# An antibody Fv against bacteriocin aureocin

The target was bacteriocin aureocin from an unclassified Streptomyces, possibly one domain of it: MLLHGNGLLRGALKLRLFSEEQEKMAWLKLAYALIKAGAKYGTKFSKWVWANKSTIMKWSSAGYTVAEIVLFIARAIGAA

The starting design, with VH and VL each numbered sequentially: VH: EVQLVESGGGLVQPGGSLRLSCAASGYTLDGYDTNWVRQAPGKGLEWMGWINSNPSITIYADSVKGRFTFSLDTSKSTAYLQMNSLRAEDTAVYYCARGEHGLPPLYWGQGTLVTVSS VL: DIQMTQSPSSLSASVGDRVTITCKASQNVDDDLAWYQQKPGKAPKALIYSASTLQSGVPYRFSGSGSGTDFTLTISSLQPEDFATYYCQQYDPTSSTFGQGTKVEIK

Here is the predicted structure of the unmutated complex.
């Protein structure tokens, strides 16, 4: 998707920055949804969420639901 | 008992600046979303965004991006709202409120009035 | 942004009446919906969060229902202290919106 020329390079950079902002917002929405759904597992759960963005985003991209990801995290922290 | 107390409101001219404080007691700010919400006289509530130090995240509503800055001093249990380039439409009561991850703001201060007028 | 539309904008009711206020979101907000009561000169007071969970200390005559886009606050038997303005809020962490408010007045 990179294009040649100064104007085209500026456009590609603006698209990349927009995409990075959308990814940050998508991550925040997912993290808060997980923490809400996993509230019964306490602070250990929320700390794991914030520490493991990459893993969680891979699960989300693979099509796992919030409920499924909550269960994966609960197992990872030793609560399920 | 969870308490939040806003201060620093007053009369300011258009184009001026003002810093509001939100003193929190009964909990530590770290890990909570400190929300700012304003209400123009006779109008409804407007969400302005929130700040948390753990994780370190700041979110602004589009209406205040660029002119307003949230900050925290957790050692003083105080949140701050820096307002710059103030306009008449910024006249409102300003509230701070404690939110949690995945929950709305459930504990509110009593508000501080900011009047932007010549 | 998600628009939150409350109905009605105002209503008049008598003590003992059943009062219903609705809130409609312009898109799905799941159950991330809160209700607040505000009296003149006072800060909002949280009544309900997660669409239907009653906040601690709130009388049981208040209840909330709904999910997705359509939400309802019900006061089963209106009391003198319930005359106030009520707001709904959708609370997506990246962009949150309040409804315009519903004023409940004494008939």
């Amino acid at each position: 998707m990179l294009l040649h020329g100064n104007g085209l390079l500026r456009g590609a950079l603006k698209l990349r920055l927009f995409s990075e902002e959308q990814e940050k917002m998508a991550w925040l929405k997912l993290a808060y949804a997980l923490i809400k759904a996993g509230a019964k597992y306490g602070t250990k759960f929320s700390k794991w969420v914030w520490a493991n963005k990459s893993t969680i985003m891979k699960w989300s991209s693979a099509g796992y639901t919030v409920a499924e990801i909550v269960l994966f995290i609960a197992r990872a922290i030793g609560a399920a | 008992e969870v308490q939040l107390v806003e201060s620093g409101g007053g009369l300011v001219q258009p184009g001026g600046s003002l810093r509001l404080s939100c003193a929190a007691s009964g909990y530590t700010l770290d890990g909570y979303d400190t929300n700012w919400v304003r209400q123009a006289p006779g109008k409804g509530l407007e969400w302005m965004g929130w700040i948390n130090s753990n994780p370190s995240i700041t979110i602004y509503a589009d209406s205040v991006k660029g002119r307003f800055t949230f900050s925290l001093d957790t050692s003083k249990s105080t949140a701050y709202l820096q307002m710059n380039s103030l306009r008449a439409e910024d006249t409102a009561v300003y509230y701070c409120a404690r939110g949690e991850h995945g929950l709305p703001p459930l504990y509110w201060g009593q508000g501080t009035l900011v009047t932007v007028s010549s | 942004d998600i628009q939150m539309t409350q109905s009605p904008s105002s209503l008049s009711a008598s003590v003992g009446d059943r009062v219903t206020i609705t809130c409609k979101a312009s898109q799905n907000v799941d159950d991330d919906l809160a209700w607040y009561q505000q009296k003149p000169g006072k800060a909002p007071k949280a009544l309900i969060y997660s669409a239907s969970t009653l906040q601690s200390g709130v009388p049981y005559r208040f209840s909330g229902s709904g999910s997705g886009t359509d939400f309802t606050l019900t006061i089963s038997s209106l009391q003198p202290e319930d005359f106030a303005t009520y707001y709904c809020q959708q609370y997506d962490p990246t962009s949150s919106t309040f409804g315009q408010g519903t004023k409940v007045e004494i008939k």

All structures and binding effects described here are computed predictions, not experimental measurements.

## The VL loops and CDR-H3

Round 1 replaced T with W at position 94 of VL, in CDR-L3, where the threonine lay against the target's M25, L28 and K29. Predicted affinity was lower, and the starting design was retained. The variant could not be placed reliably on the target, perhaps because an indole ring needs far more room than threonine.

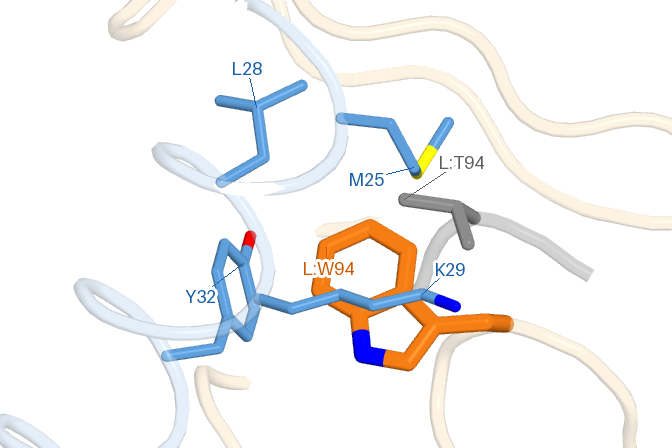
VL T to W at position 94 near the target's M25, L28, K29 and Y32, with the old side chain gray, the new one orange and target residues blue. Only one of the repeated predictions is pictured each time, with dashes for its possible hydrogen bonds; some don't hold up in repeat predictions, and the text doesn't count them.

Round 2 combined E to K at position 100 of VH with D to E at position 31 of VL. VH E100 only grazed the target's Y32, whereas VL D31 formed a salt bridge with its K36. The pair scored below the best design so far. Neither new residue held a steady contact, although VH D30 gained a salt bridge to the target's K47. Glutamate keeps the charge of aspartate but is longer, so the K36 bridge may depend on geometry as well as charge.

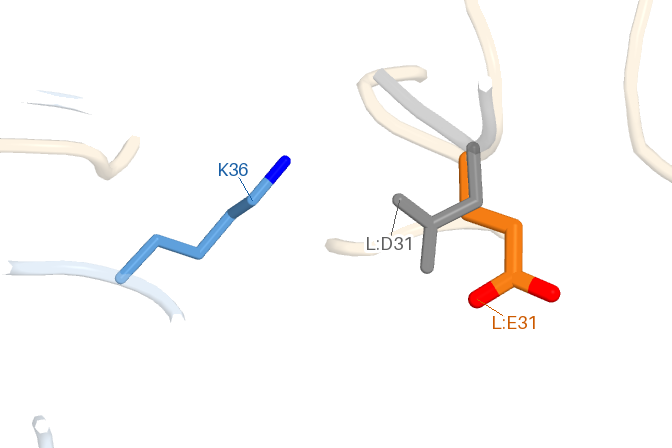
VL D to E at position 31, beside the target's K36.

In round 3, G to Q at position 102 of VH accompanied D to R at position 92 of VL. The glycine lightly touched the target's Y32 and K36, and the aspartate rested against its K29. Predicted affinity was much lower, with no dependable binding arrangement. Glutamine might have crowded CDR-H3, or arginine might have repelled the lysine.

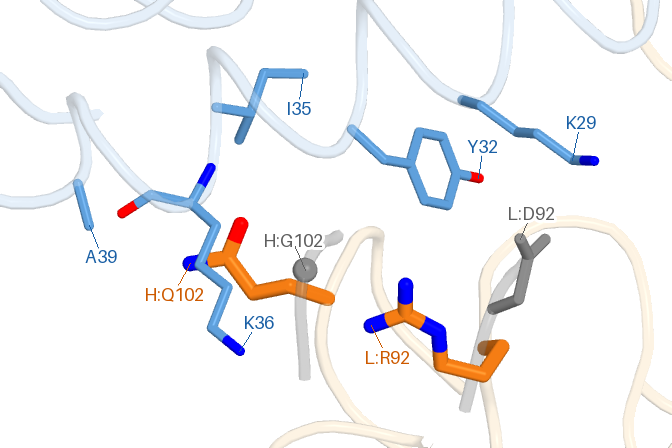
VH G to Q at position 102 and VL D to R at position 92, with the target's K29, Y32, I35, K36 and A39.

## Around the target's Y32

Round 4 tested D to P at position 33 of VH, in CDR-H1. The aspartate both pressed against the target's Y32 and hydrogen-bonded to it. The replacement was predicted to be tolerated, but brought no gain and was not adopted. Proline merely brushed Y32, and VL P93 lost contact with the target's L28. The hydrogen bond therefore seemed dispensable, at least with a compact substitute.

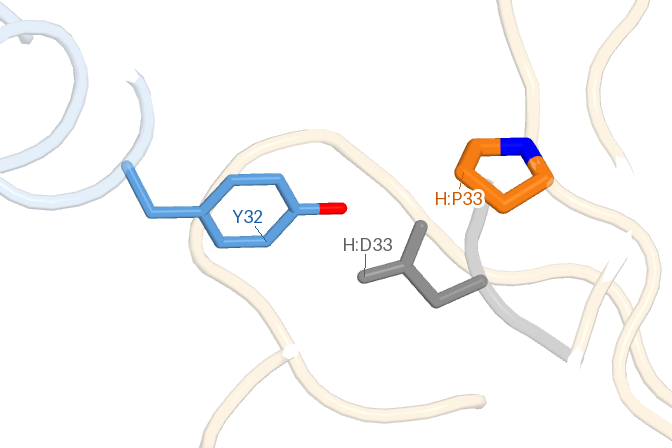
VH D to P at position 33, next to the target's Y32.

Round 5 made the replacement E to D at position 100 of VH, shortening a side chain that just reached the target's Y32. Predicted affinity was essentially unchanged, and the glutamate stayed. Aspartate had no lasting target contact, and both VH W50 and VL P93 slipped off the target's L28. The glutamate's marginal contact probably contributed little.

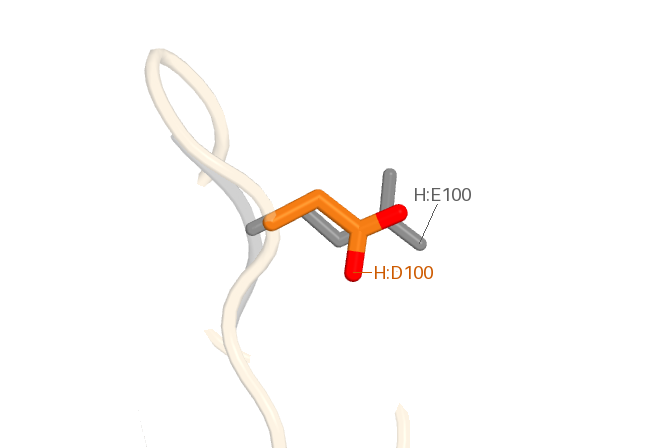
VH E to D at position 100, with no target residue close enough to be drawn.

Round 6 brought together D to Y at position 33 of VH, S to E at position 50 of VL and P to L at position 93 of VL. On the target, the aspartate hydrogen-bonded to Y32, the serine skimmed K36, and the proline sat against L28 and Y32. The combination was predicted to be severely damaging. No reliable complex emerged. Larger side chains on both sides of Y32 may have crowded it, though no single replacement could be blamed.

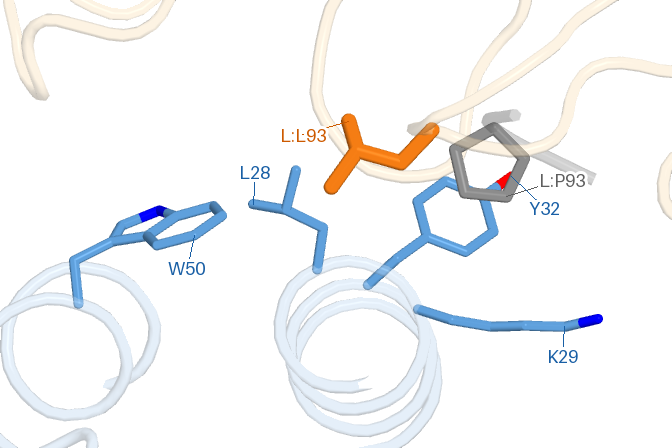
VL P to L at position 93, with the target's L28, K29, Y32 and W50.

## CDR-L3 and the target's lysines

Round 7 changed D to S at position 92 of VL, removing the charge that lay against the target's K29. The variant scored about level with the best design so far and was not carried forward. Serine made only glancing contact with K29, while VH W50 and VL P93 lost the target's L28. A negative charge was apparently not essential here, although the arginine of round 3 could still have been repelled.

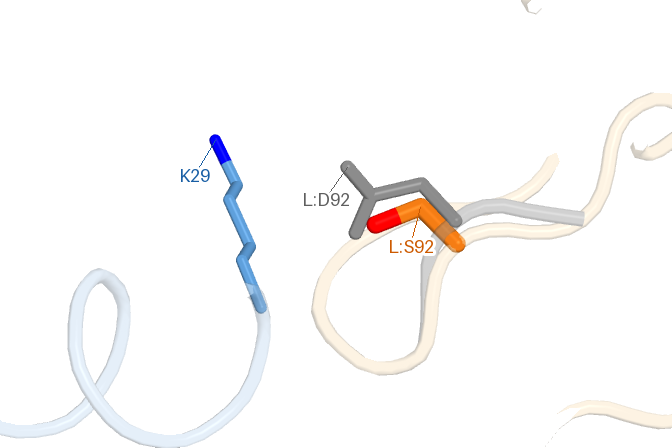
VL D to S at position 92, beside the target's K29.

Round 8 tried T to L at position 94 of VL, the residue touching the target's M25, L28 and K29. This was expected to hurt binding. Leucine kept M25 and L28 but not K29, and neighboring VL P93 lost L28. Together with round 1, this suggested that threonine's compact shape mattered more than added hydrophobic surface.

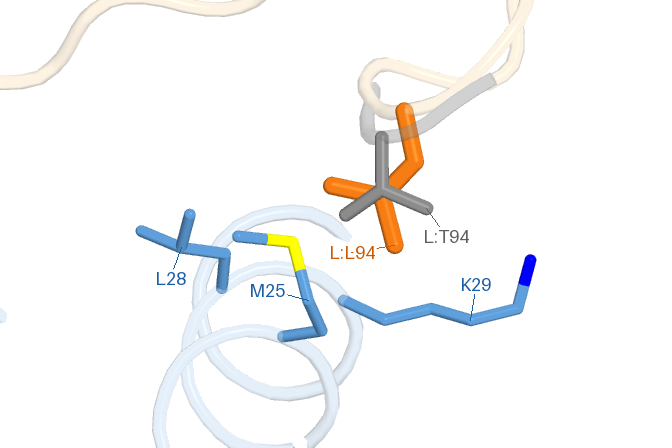
VL T to L at position 94, facing the target's M25, L28 and K29.

Round 9 joined G to D at position 102 of VH with two VL replacements, D to K at position 31 and P to R at position 93. The glycine bordered the target's Y32 and K36, the aspartate paired with K36, and the proline contacted L28 and Y32. Predicted affinity fell far below that of the best design so far. The binding position became uncertain. New positive charges facing a lysine-bearing surface were a plausible cause, as was the loss of glycine.

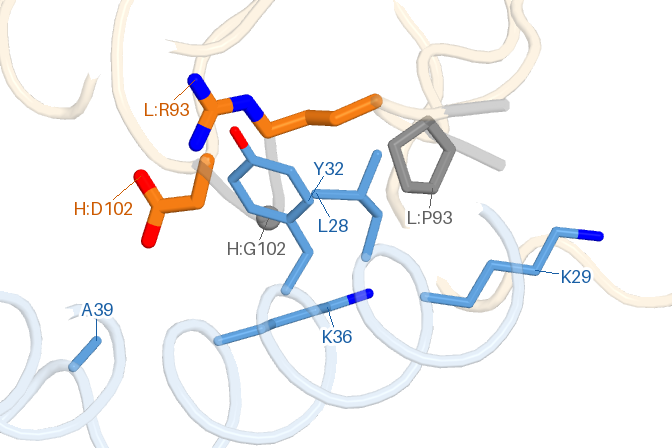
VL P to R at position 93 and VH G to D at position 102, with the target's L28, K29, Y32, K36 and A39.

Round 10 introduced D to L at position 33 and P to M at position 55 of VH, plus D to Y at position 32 of VL. The original residues, respectively, hydrogen-bonded to the target's Y32, leaned on its W50 and formed a salt bridge with its K36. The set was expected to hurt binding greatly. It yielded no trustworthy model of the complex. Removing two acidic groups while adding bulk may have spoiled both the charge match and the fit.

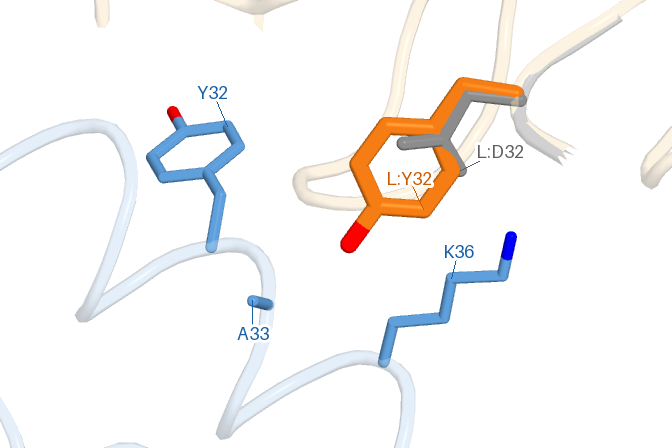
VL D to Y at position 32, with the variant laid onto the earlier design's pose near the target's Y32, A33 and K36.

## Along CDR-H3

Round 11 replaced G with S at position 99 of VH, a CDR-H3 residue with no steady target contact. Predicted affinity was higher, and this variant became the best design so far. Serine made no steady contact either, so the contacts did not explain the gain. It may have steadied the loop, since serine allows fewer backbone conformations than glycine.

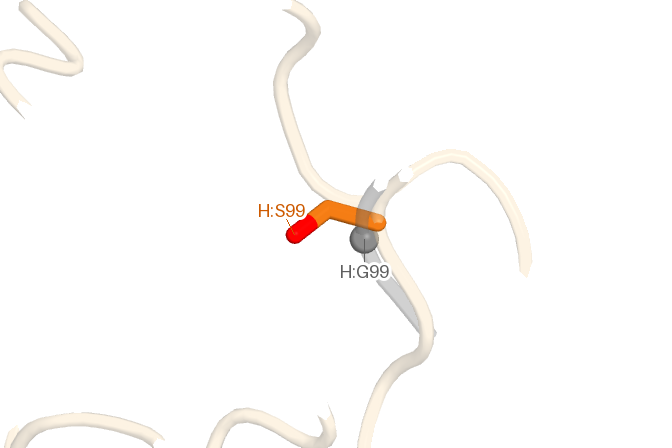
VH G to S at position 99, with no target residue near enough to be shown.

On that background, round 12 combined G to S at position 102 of VH with D to M at position 31 and P to L at position 93 of VL. These sites supplied, in turn, light contact with the target's Y32 and K36, a salt bridge to K36, and packing against L28 and Y32. The variant scored far below the best design so far. It could not be positioned with confidence. Every variant altering VH G102, VL D31 or VL P93 had fared poorly, but none had been altered alone.

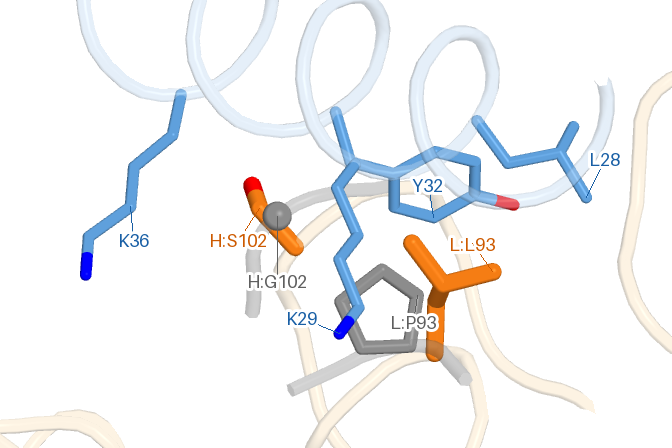
VL P to L at position 93 and VH G to S at position 102, with the target's L28, K29, Y32 and K36.

Round 13 made two VH replacements, N to I at position 52 and H to Q at position 101. The asparagine, in CDR-H2, had no steady target contact. The histidine lay against the target's Y32, I35 and W50 and by now hydrogen-bonded to that tryptophan. The pair was predicted to be strongly advantageous, and both were carried forward. Glutamine kept Y32, I35 and the hydrogen bond but no longer packed against W50. Isoleucine grazed Y32, and VH L103 came to rest on the target's K36. The more flexible glutamine may have let CDR-H3 settle better, but the credit could not be divided.

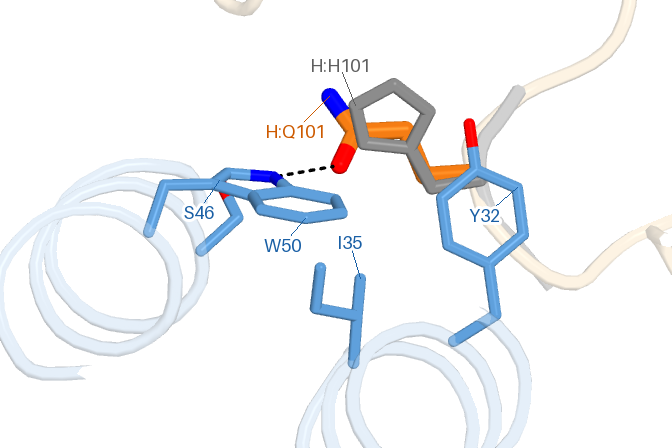
VH H to Q at position 101, among the target's Y32, I35, S46 and W50.

## The VH loops and the target's helical face

Round 14 changed G to M at position 31, N to D at position 54 and L to F at position 103, all in VH. Only the leucine had a steady target contact, with K36. Predicted affinity was higher, and all three entered the best design so far. Methionine reached the target's T43 and K47, phenylalanine covered K36 and A39, and aspartate made no steady contact. Wider nonpolar packing, probably using the lysines' hydrocarbon stems, offered a likely explanation, although no replacement was tested separately.

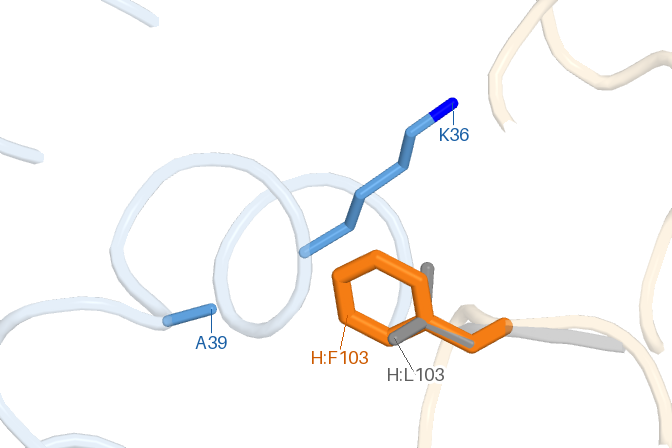
VH L to F at position 103, with the target's K36 and A39.

Round 15 paired Q to I at position 101 of VH with Y to E at position 91 of VL. The glutamine contacted the target's Y32 and I35 and hydrogen-bonded to its W50, while the tyrosine just met its K36. Together they were predicted to be highly damaging. Isoleucine kept the packing but could not form the hydrogen bond, and glutamate only grazed K36. VL S50 gained a hydrogen bond to K36, but VL D31 lost its salt bridge, and VH W50 and VL P93 lost the target's L28. The missing bond to the target's W50 and the rearrangement around K36 may both have contributed.

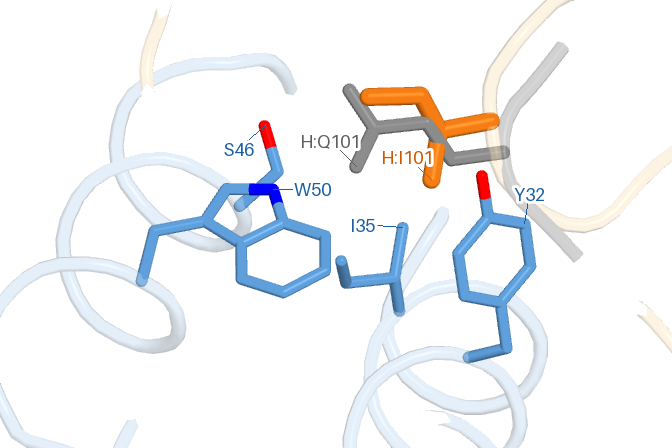
VH Q to I at position 101, with the target's Y32, I35, S46 and W50.

Round 16 combined P to F at position 55 of VH with T to Q at position 94 of VL. The proline rested on the target's W50, and the threonine on its M25, L28 and K29. Predicted affinity was much lower. Phenylalanine still touched W50, but glutamine retained only M25. This matched the earlier poor results with larger residues at VL position 94, although phenylalanine may have shared the responsibility.

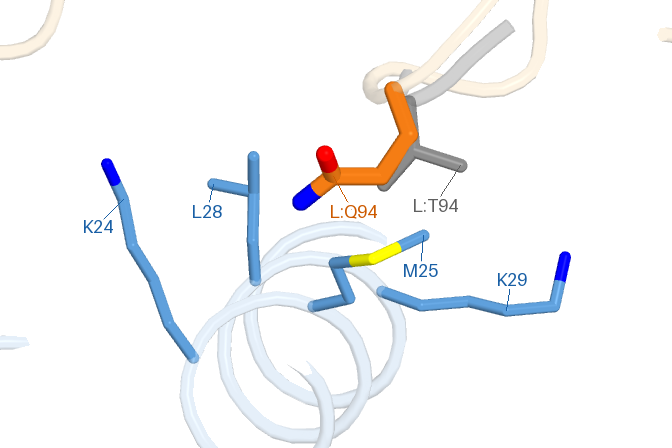
VL T to Q at position 94, near the target's K24, M25, L28 and K29.

## The interface as a whole

The best design overall came from round 14. It carried M31, I52, D54, S99, Q101 and F103 in VH, with VL unchanged. Its interface was confidently modelled, and its predicted affinity was far higher than at the start.

The final sequences: VH: EVQLVESGGGLVQPGGSLRLSCAASGYTLDMYDTNWVRQAPGKGLEWMGWIISDPSITIYADSVKGRFTFSLDTSKSTAYLQMNSLRAEDTAVYYCARSEQGFPPLYWGQGTLVTVSS VL: DIQMTQSPSSLSASVGDRVTITCKASQNVDDDLAWYQQKPGKAPKALIYSASTLQSGVPYRFSGSGSGTDFTLTISSLQPEDFATYYCQQYDPTSSTFGQGTKVEIK

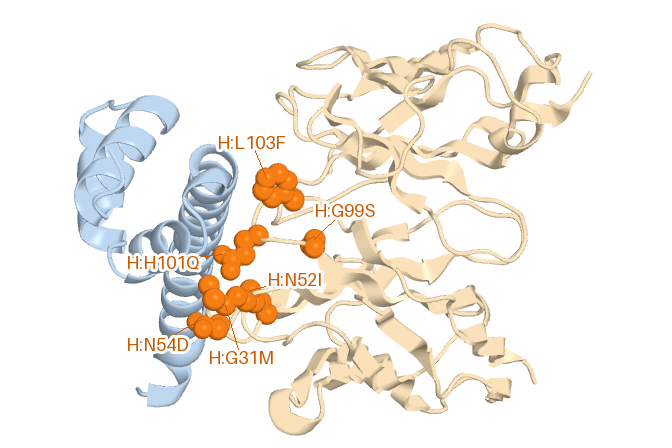
The whole final complex, with the target pale blue, the binder pale orange and side chains that differ from the start as orange spheres.

The predictions favored nonpolar cover for the target's helical face at M25, L28, Y32, I35 and W50, supplied largely by VH W50, P55, I57 and I59 and VL P93. At VH position 101 they favored a polar side chain able to pack on the target's Y32 and I35 while hydrogen-bonding to its W50. Larger hydrophobic residues at VH positions 31 and 103 appeared to suit the rim, and serine was preferred to glycine at VH position 99.

The target's lysines were best met by short acidic side chains, with VL D31 and D32 bridging to K36 and VL D92 to K29 in the final model. VL position 92 also tolerated serine, just as VH D33, a hydrogen-bond partner of the target's Y32, could give way to proline.

The clearest thing to avoid was a side chain larger than threonine at VL position 94. Less certainly, because the evidence came from combined replacements, the predictions favored keeping VH G102 and VL P93, avoiding bulk at VH positions 33 and 55, and keeping positive charges away from the target's K29 and K36.